# Mutating an antibody Fv against a MoaD/ThiS family protein

The target was a MoaD/ThiS family protein from an Aerophobetes bacterium, one of a group of small sulfur carriers with a ubiquitin-like fold.

Target sequence: MPEVLVKFYAGLKEKIGKSEVAVKANNPKEAIDALKYKLGDNFSRWVLGKDGLIKDHYVFLVNEQIVNKENLNTKKLKEGDILHIFPPIAGG

Starting Fv: VH: QVQLQQPGAEVVKPGASVRLSCKASGYSFLVNTFNWVKQRPGQGLEWIGNIIVILNIINHNEKFKSKATLTADTSSSTAYMQLSSLTSDDSAVYYCARNIFGETKFDYWGQGTTLTVSS VL: DVQMTQSPASLSVSVGETVTITCRASENINKNVAWYQQKQGKSPQLLVYAADKLEAGVPSRFSGSGSGTQYSLKINSLQSEDFGSYYCQHDDGKPTTFGSGTKLEIK

Co-folded model of the target and the binder:
């Protein structure tokens, strides 16, 4: 499984207590599952909805590409990819 | 490491337009918000506006709304500011500076372009 | 628009002295303050963000403080490389606004 770097932005960094975490995953859904395991409730309660997917209005990127909820299982990751997680941005 | 490259100088005639560039390198272009800042000789810093690349949202200081047009080109990793109807009051150094989308600090700055509006 | 009233406009000091530069916002800005240093002929560089957080690589002799409408940048034991201009910024405003600057000169 490729190793990828997950970056957290804005107030999410403070809620998680880290700005970045490395995980091994073949796709973004596996990366999210690895983050749940590694970070526990600090990650899950801020980022995930009841369906186990990213909450509405979060923005998820793989490198330069926005990835929506329905593509989390199908987007393939490569060694050294960077996953960016942005919380909802209030007021711009 | 992020770098913002700006041309060092531009000389233009009154009444013309100019497009200033800010080429970003070192990481993802989409995560950046590009800010433009004016500094007249011997004076302070004045925010012109920004472009939030991932959302394609442009915000202006109202003072510059009719003067400055902000764009970004992901394929060239370059942010642009076009200044129109140039007068001597537009002679200044123009900086681009970035903040990460969702954050507010300007952690990286270009070296600035010195614009001279001269007959 | 939030105005940032910065003082003093200039300050003549010697190496080794402690300097405090202040910014007053026209309304509560909830610690949304950044501080920049600009040396002659150079672009600004970030020193402090969120009122009191030191940017990575900035010497620990720099510190920020404040809340509400009152904010300060402090330089302990001034070094020769610290001379230049300093600006506060309300960095979460619409528009974002800078203070008028403080020129720090050698006595």
């Amino acid at each position: 499984m490729p190793e990828v770097l997950v970056k957290f932005y804005a107030g999410l960094k403070e809620k998680i207590g880290k700005s970045e975490v490395a995980v091994k995953a073949n796709n973004p859904k596996e990366a999210i599952d690895a983050l749940k395991y590694k970070l526990g409730d600090n990650f899950s309660r801020w980022v995930l909805g009841k369906d186990g997917l990213i909450k509405d209005h979060y923005v998820f990127l793989v490198n330069e590409q926005i990835v929506n909820k329905e593509n989390l299982n199908t987007k393939k990751l490569k060694e050294g990819d960077i996953l960016h997680i942005f919380p909802p941005i209030a007021g711009g | 490491q992020v770098q913002l490259q700006q041309p060092g100088a531009e000389v233009v005639k009154p009444g013309a337009s100019v497009r200033l560039s800010c080429k970003a390198s070192g990481y993802s272009f989409l995560v950046n918000t590009f800010n433009w800042v004016k500094q007249r000789p011997g004076q302070g810093l004045e925010w012109i506006g920004n472009i939030i690349v991932i959302l394609n949202i442009i915000n202006h200081n109202e003072k510059f709304k009719s003067k400055a047009t902000l764009t970004a080109d992901t394929s060239s990793s370059t942010a642009y500011m076009q200044l129109s109807s140039l007068t001597s009051d537009d002679s200044a150094v123009y900086y681009c500076a970035r903040n990460i989308f969702g954050e507010t600090k300007f952690d990286y700055w270009g070296q600035g372009t010195t614009l001279t509006v001269s007959s | 628009d939030v105005q940032m009233t910065q003082s003093p406009a200039s300050l003549s000091v010697s190496v080794g002295e402690t300097v405090t530069i202040t910014c007053r916002a026209s309304e509560n800005i909830n610690k949304n303050v950044a501080w920049y240093q600009q040396k002659q002929g150079k672009s600004p560089q970030l020193l402090v963000y969120a009122a009191d957080k030191l940017e990575a690589g900035v010497p620990s002799r720099f510190s920020g403080s404040g809340s509400g409408t009152q904010y300060s940048l402090k330089i302990n034991s001034l070094q020769s490389e610290d001379f230049g201009s300093y600006y506060c910024q309300h960095d979460d405003g619409k528009p974002t606004t800078f203070g008028s600057g403080t020129k720090l000169e050698i006595k």

The site comprised strand residues Y9, V59, L61, I82, H84 and F86, loop residues A10, N63, E64, I66, P87 and I89, and helical residues K13 and E14. Target residues carry no prefix here, while H: and L: mark the antibody's heavy and light chains, each numbered sequentially.

All structures and outcomes were computed, and none was confirmed by experiment. Each mutant was compared with the reference, the best design up to that point. The first reference was the starting Fv, which could not be placed on the target with confidence.

## H:I100W

The H:I100W mutant's predicted engagement with the target faded. A branched aliphatic side chain in CDR-H3 became a bulky indole, but neither version had a dependable pose, so no contact could explain the loss.

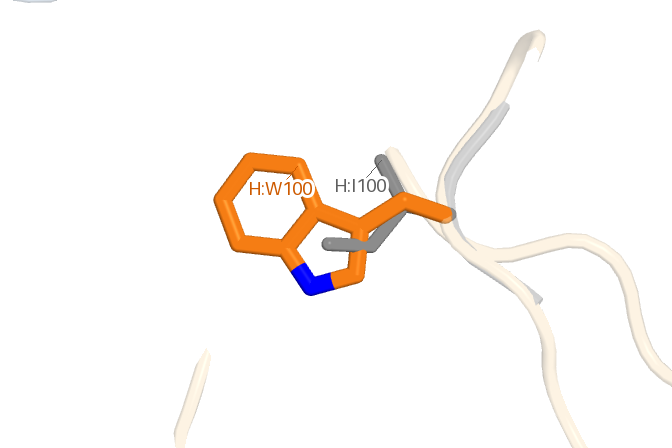
H:I100W is shown with the old Fv laid onto the new pose, the old side chain in gray and the new one in orange; target residues, otherwise blue, were too distant to be drawn. The close-ups each come from a single predicted structure, whose polar contacts are dashed; the text counts only contacts that most of the models share.

## H:I54G

H:I54G was flagged for lower predicted affinity. Glycine removed a hydrophobic side chain from CDR-H2 and gave the backbone more freedom. Either might have been costly, although the binding mode was uncertain before and after.

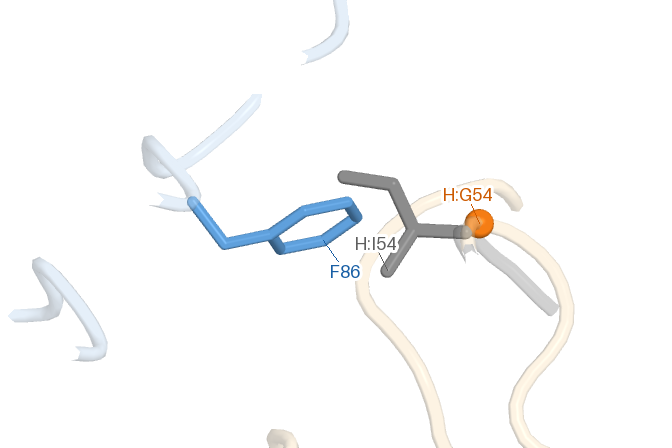
H:I54G is shown with target residue F86, the old Fv superimposed on the new pose.

## H:E103Y

Per the model, H:E103Y probably lowered affinity. It exchanged a CDR-H3 carboxylate for a neutral aromatic ring. With neither design reliably docked, I could not separate the loss of charge from the gain in bulk.

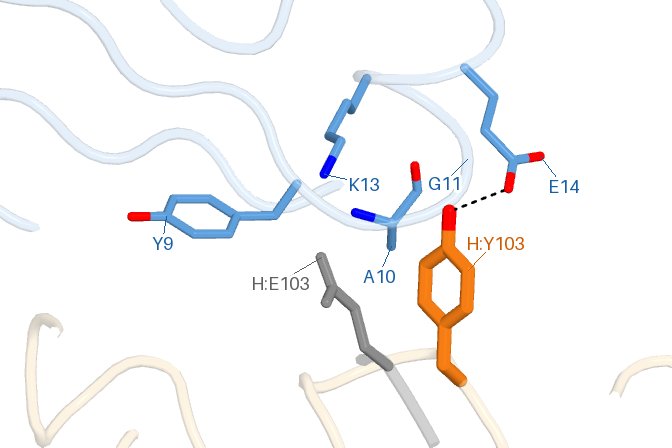
The close-up shows H:E103Y with target residues Y9, A10, G11, K13 and E14.

## H:I54Y

The effect of H:I54Y was to reduce modelled engagement relative to the reference. A large ring had now lost ground at the same CDR-H2 position as glycine, again without a trustworthy interface to inspect.

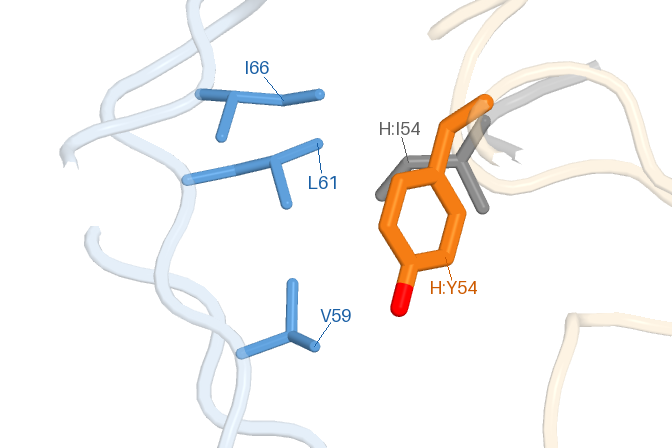
H:I54Y is drawn with the target's V59, L61 and I66.

## H:S28W

H:S28W probably left the Fv binding less tightly, according to the prediction. The small hydroxyl side chain in CDR-H1 gave way to the largest aromatic one, and the antibody's placement stayed unresolved.

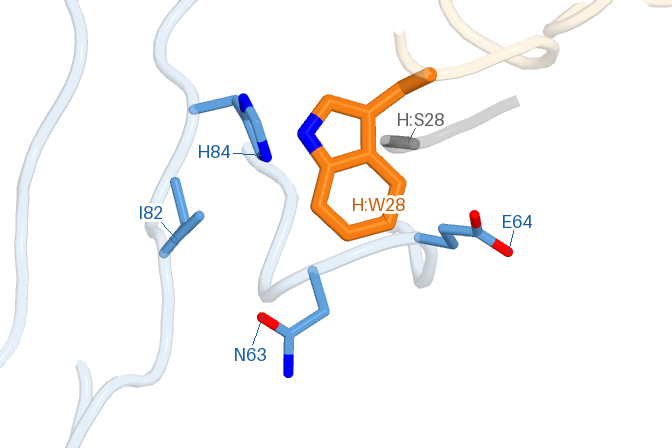
H:S28W appears with target residues N63, E64, I82 and H84.

## H:S28K

With H:S28K, the modelled complex seemed more loosely bound. A long, positively charged side chain did not settle the pose either, so serine stayed in the reference.

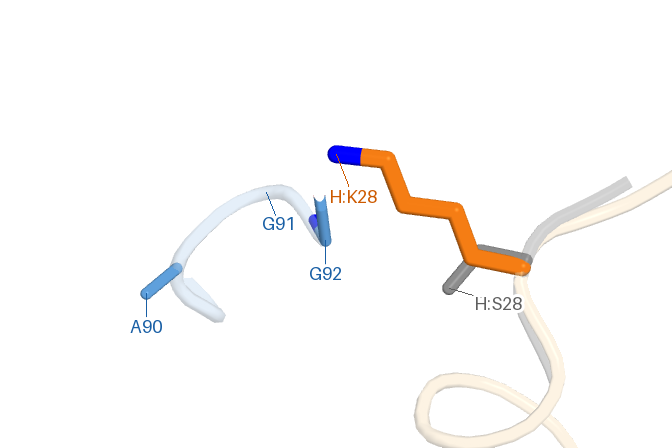
H:S28K is shown with target residues A90, G91 and G92, the old Fv overlaid on the new pose.

## H:Y27L/H:I54Y

The H:Y27L/H:I54Y mutant's computed engagement weakened. It paired an aromatic-to-aliphatic change in CDR-H1 with the CDR-H2 tyrosine that had already fared poorly alone. No reliable contacts emerged, and the leucine's own contribution remained unknown.

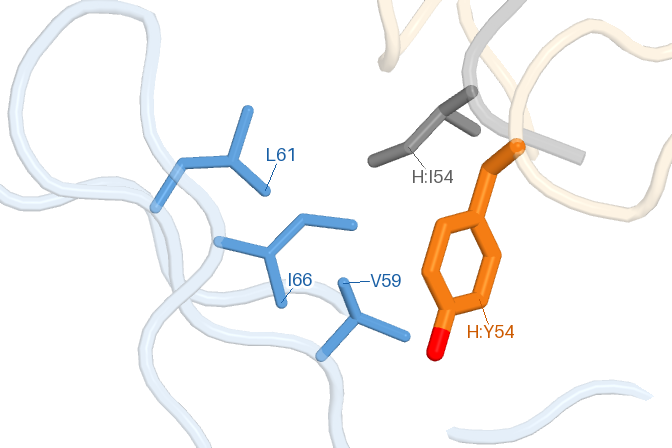
The close-up shows H:I54Y in the double mutant, with target residues V59, L61 and I66.

## H:I54M

Predicted affinity came out about level for H:I54M. Whereas the isoleucine had no assignable partners, methionine lay against L61, I66 and F86, a hydrophobic patch chemically suited to its flexible, nonpolar side chain. A definable pose did not amount to a better design, however, and the mutation was not kept.

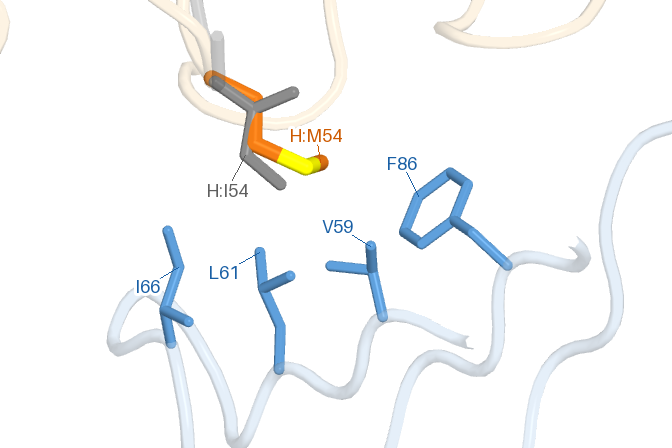
H:I54M is drawn with the target's V59, L61, I66 and F86.

## H:G102P

The model suggested that H:G102P lowered affinity. Proline restricted the CDR-H3 backbone where glycine had left it free, perhaps excluding a useful loop shape, but neither pose was certain enough to show this.

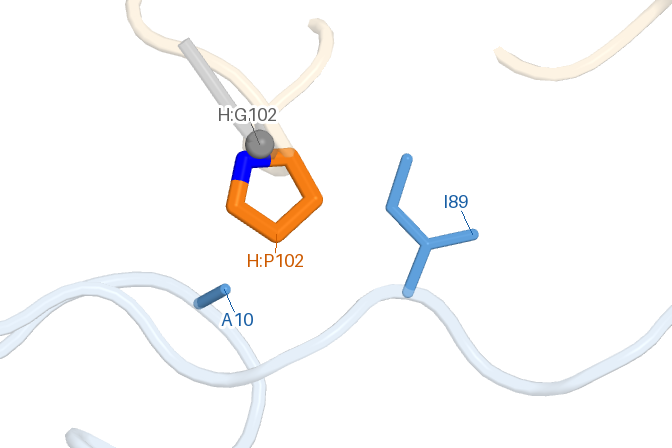
H:G102P appears with target residues A10 and I89.

## H:S28T/H:F29V

H:S28T/H:F29V reduced predicted engagement relative to the reference. These adjacent CDR-H1 mutations added a methyl group at one position and replaced a phenyl ring with a small branched side chain at the next. The docking remained ambiguous, and this mutant alone could not apportion the loss.

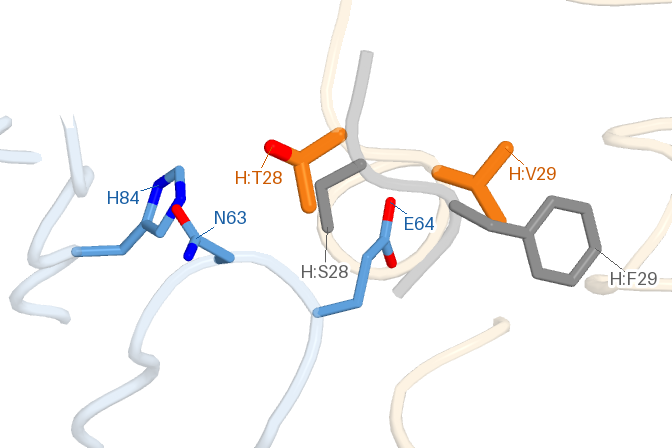
H:S28T/H:F29V is shown with target residues N63, E64 and H84.

## H:F29L

H:F29L probably loosened binding in the model. Leucine preserved hydrophobicity, so the size or shape of phenylalanine may have mattered to CDR-H1. There were no dependable contacts against which to check that idea.

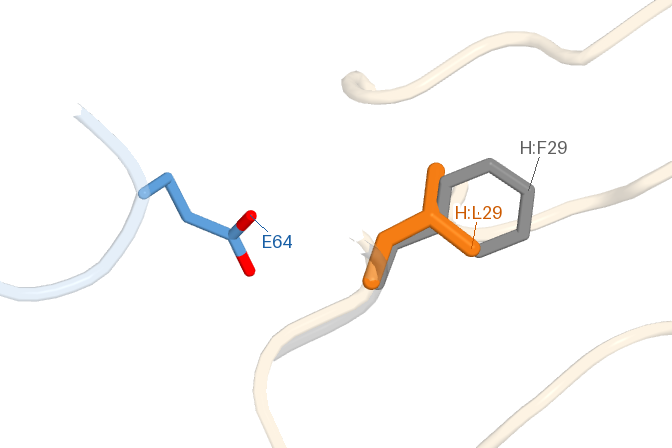
The close-up shows H:F29L with target residue E64.

## H:S28T

With H:S28T alone, the predicted complex seemed more tightly bound, and this mutant became the reference. The serine design had lacked a settled pose, but threonine rested against E64 and H84 and hydrogen-bonded to H84. It kept a hydroxyl while adding a methyl group, which plausibly improved packing and helped orient that hydroxyl. Neither tryptophan nor lysine offered such a compact polar group. The result also implicated H:F29V in the earlier double mutant's loss.

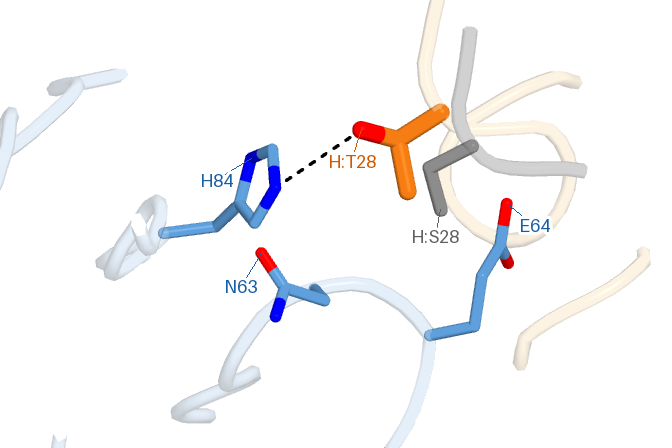
H:S28T is drawn with the target's N63, E64 and H84.

## H:G102P on the H:S28T background

The H:G102P mutant's predicted engagement fell sharply on this background. Glycine had only grazed A10 and I89, yet with proline the Fv could no longer be placed reliably. So little direct contact was at stake that I suspected an effect on the conformation of CDR-H3, consistent with proline's earlier loss.

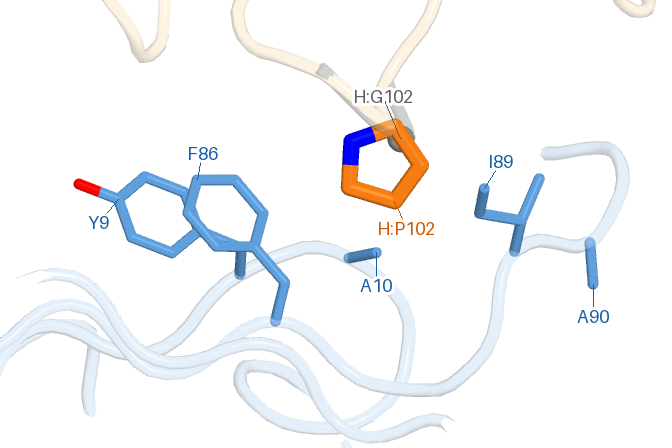
H:G102P appears with target residues Y9, A10, F86, I89 and A90.

## H:F101Y

Predicted affinity went up with H:F101Y, which joined H:S28T in the reference. The CDR-H3 ring packed against F86 and I89 both before and after, keeping an aromatic surface against nonpolar partners. The added hydroxyl made no identified hydrogen bond to the target, so the contacts left the gain unexplained.

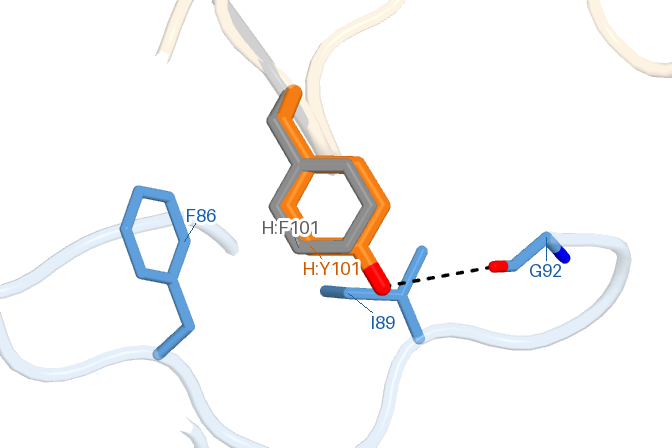
H:F101Y is shown with target residues F86, I89 and G92.

## H:Y27V/H:G102L

Per the model, H:Y27V/H:G102L probably boosted affinity, and both mutations were carried forward. In CDR-H1, H:Y27 had packed against K7 and Y9 and hydrogen-bonded to Y9, whereas valine merely brushed E64. In CDR-H3, glycine's glancing contact with A10 and I89 gave way to leucine packing against F86 and P87. The neighbours shifted too: H:E103 gained packing with A10 and a hydrogen bond to its backbone, while H:Y101 lost I89.

One reading was that leucine covered more hydrophobic surface without proline's backbone constraint, outweighing what CDR-H1 gave up. Removing the tyrosine might also have let the Fv settle differently. Neither mutation was tried alone, so the credit belonged to the pair.

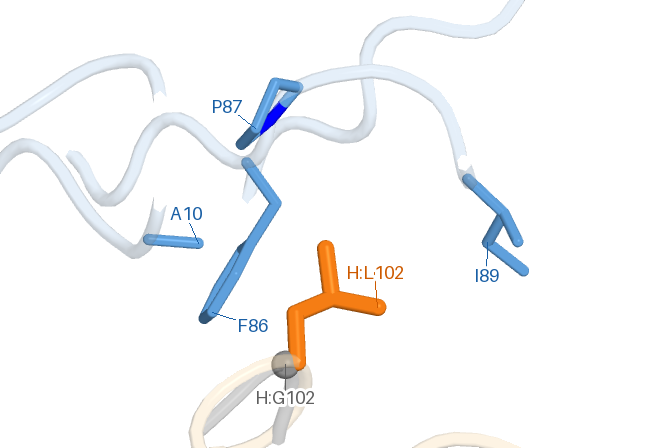
The close-up shows H:G102L in the double mutant, with target residues A10, F86, P87 and I89.

## H:I54V/L:G93N

The effect of H:I54V/L:G93N was weaker predicted engagement, and the reference was retained. In CDR-H2, isoleucine had leaned on L61, while the shorter valine met I66 instead. Neither glycine nor asparagine at the CDR-L3 position made a persistent target contact, and elsewhere the salt bridge between L:K53 and E14 disappeared. A shift in how the Fv sat could have caused this, but either mutation might have been responsible.

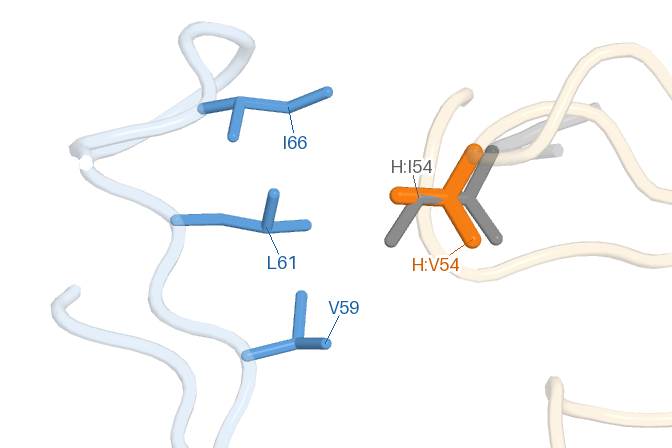
H:I54V in the double mutant is drawn with the target's V59, L61 and I66.

## The final design

The best design was H:Y27V/H:S28T/H:F101Y/H:G102L. It was predicted to be far better than the starting Fv, although its interface was modelled with only moderate confidence.

Final Fv: VH: QVQLQQPGAEVVKPGASVRLSCKASGVTFLVNTFNWVKQRPGQGLEWIGNIIVILNIINHNEKFKSKATLTADTSSSTAYMQLSSLTSDDSAVYYCARNIYLETKFDYWGQGTTLTVSS VL: DVQMTQSPASLSVSVGETVTITCRASENINKNVAWYQQKQGKSPQLLVYAADKLEAGVPSRFSGSGSGTQYSLKINSLQSEDFGSYYCQHDDGKPTTFGSGTKLEIK

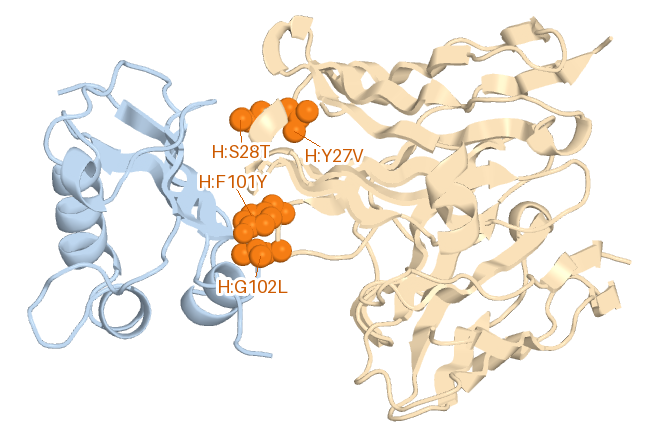
The whole final complex is shown with the target in pale blue, the Fv in pale orange and the side chains that differ from the start as orange spheres.

## What the predictions favored

The predictions favored nonpolar side chains over the surface around L61, F86 and P87. H:V31, H:Y101 and H:L102 converged on F86, with H:V31 also meeting H84 and H:L102 reaching P87. H:L30 and H:I54 covered L61, and H:I100 lay against Y9.

Polar contacts complemented this packing. A small, branched, hydroxyl-bearing residue suited position H:28 beside H84, and E64 took hydrogen bonds from the backbone of H:F29 and H:L30. At the helix, the model paired opposite charges: H:E103 with K13, and L:K53 of CDR-L2 with E14. H:E103 also held the backbone of A10.

The changes to avoid, most of them tested only before the pose had settled, were tryptophan or lysine at H:28, smaller aliphatic residues at H:29, glycine or tyrosine at H:54, tryptophan at H:100, tyrosine at H:103 and, on both backgrounds, proline at H:102. Isoleucine and methionine fared best at H:54. Overall, the predictions favored mostly medium-sized hydrophobic residues across the strands, a tyrosine against F86, a compact hydrogen-bonding residue next to H84, and complementary charges facing the helix.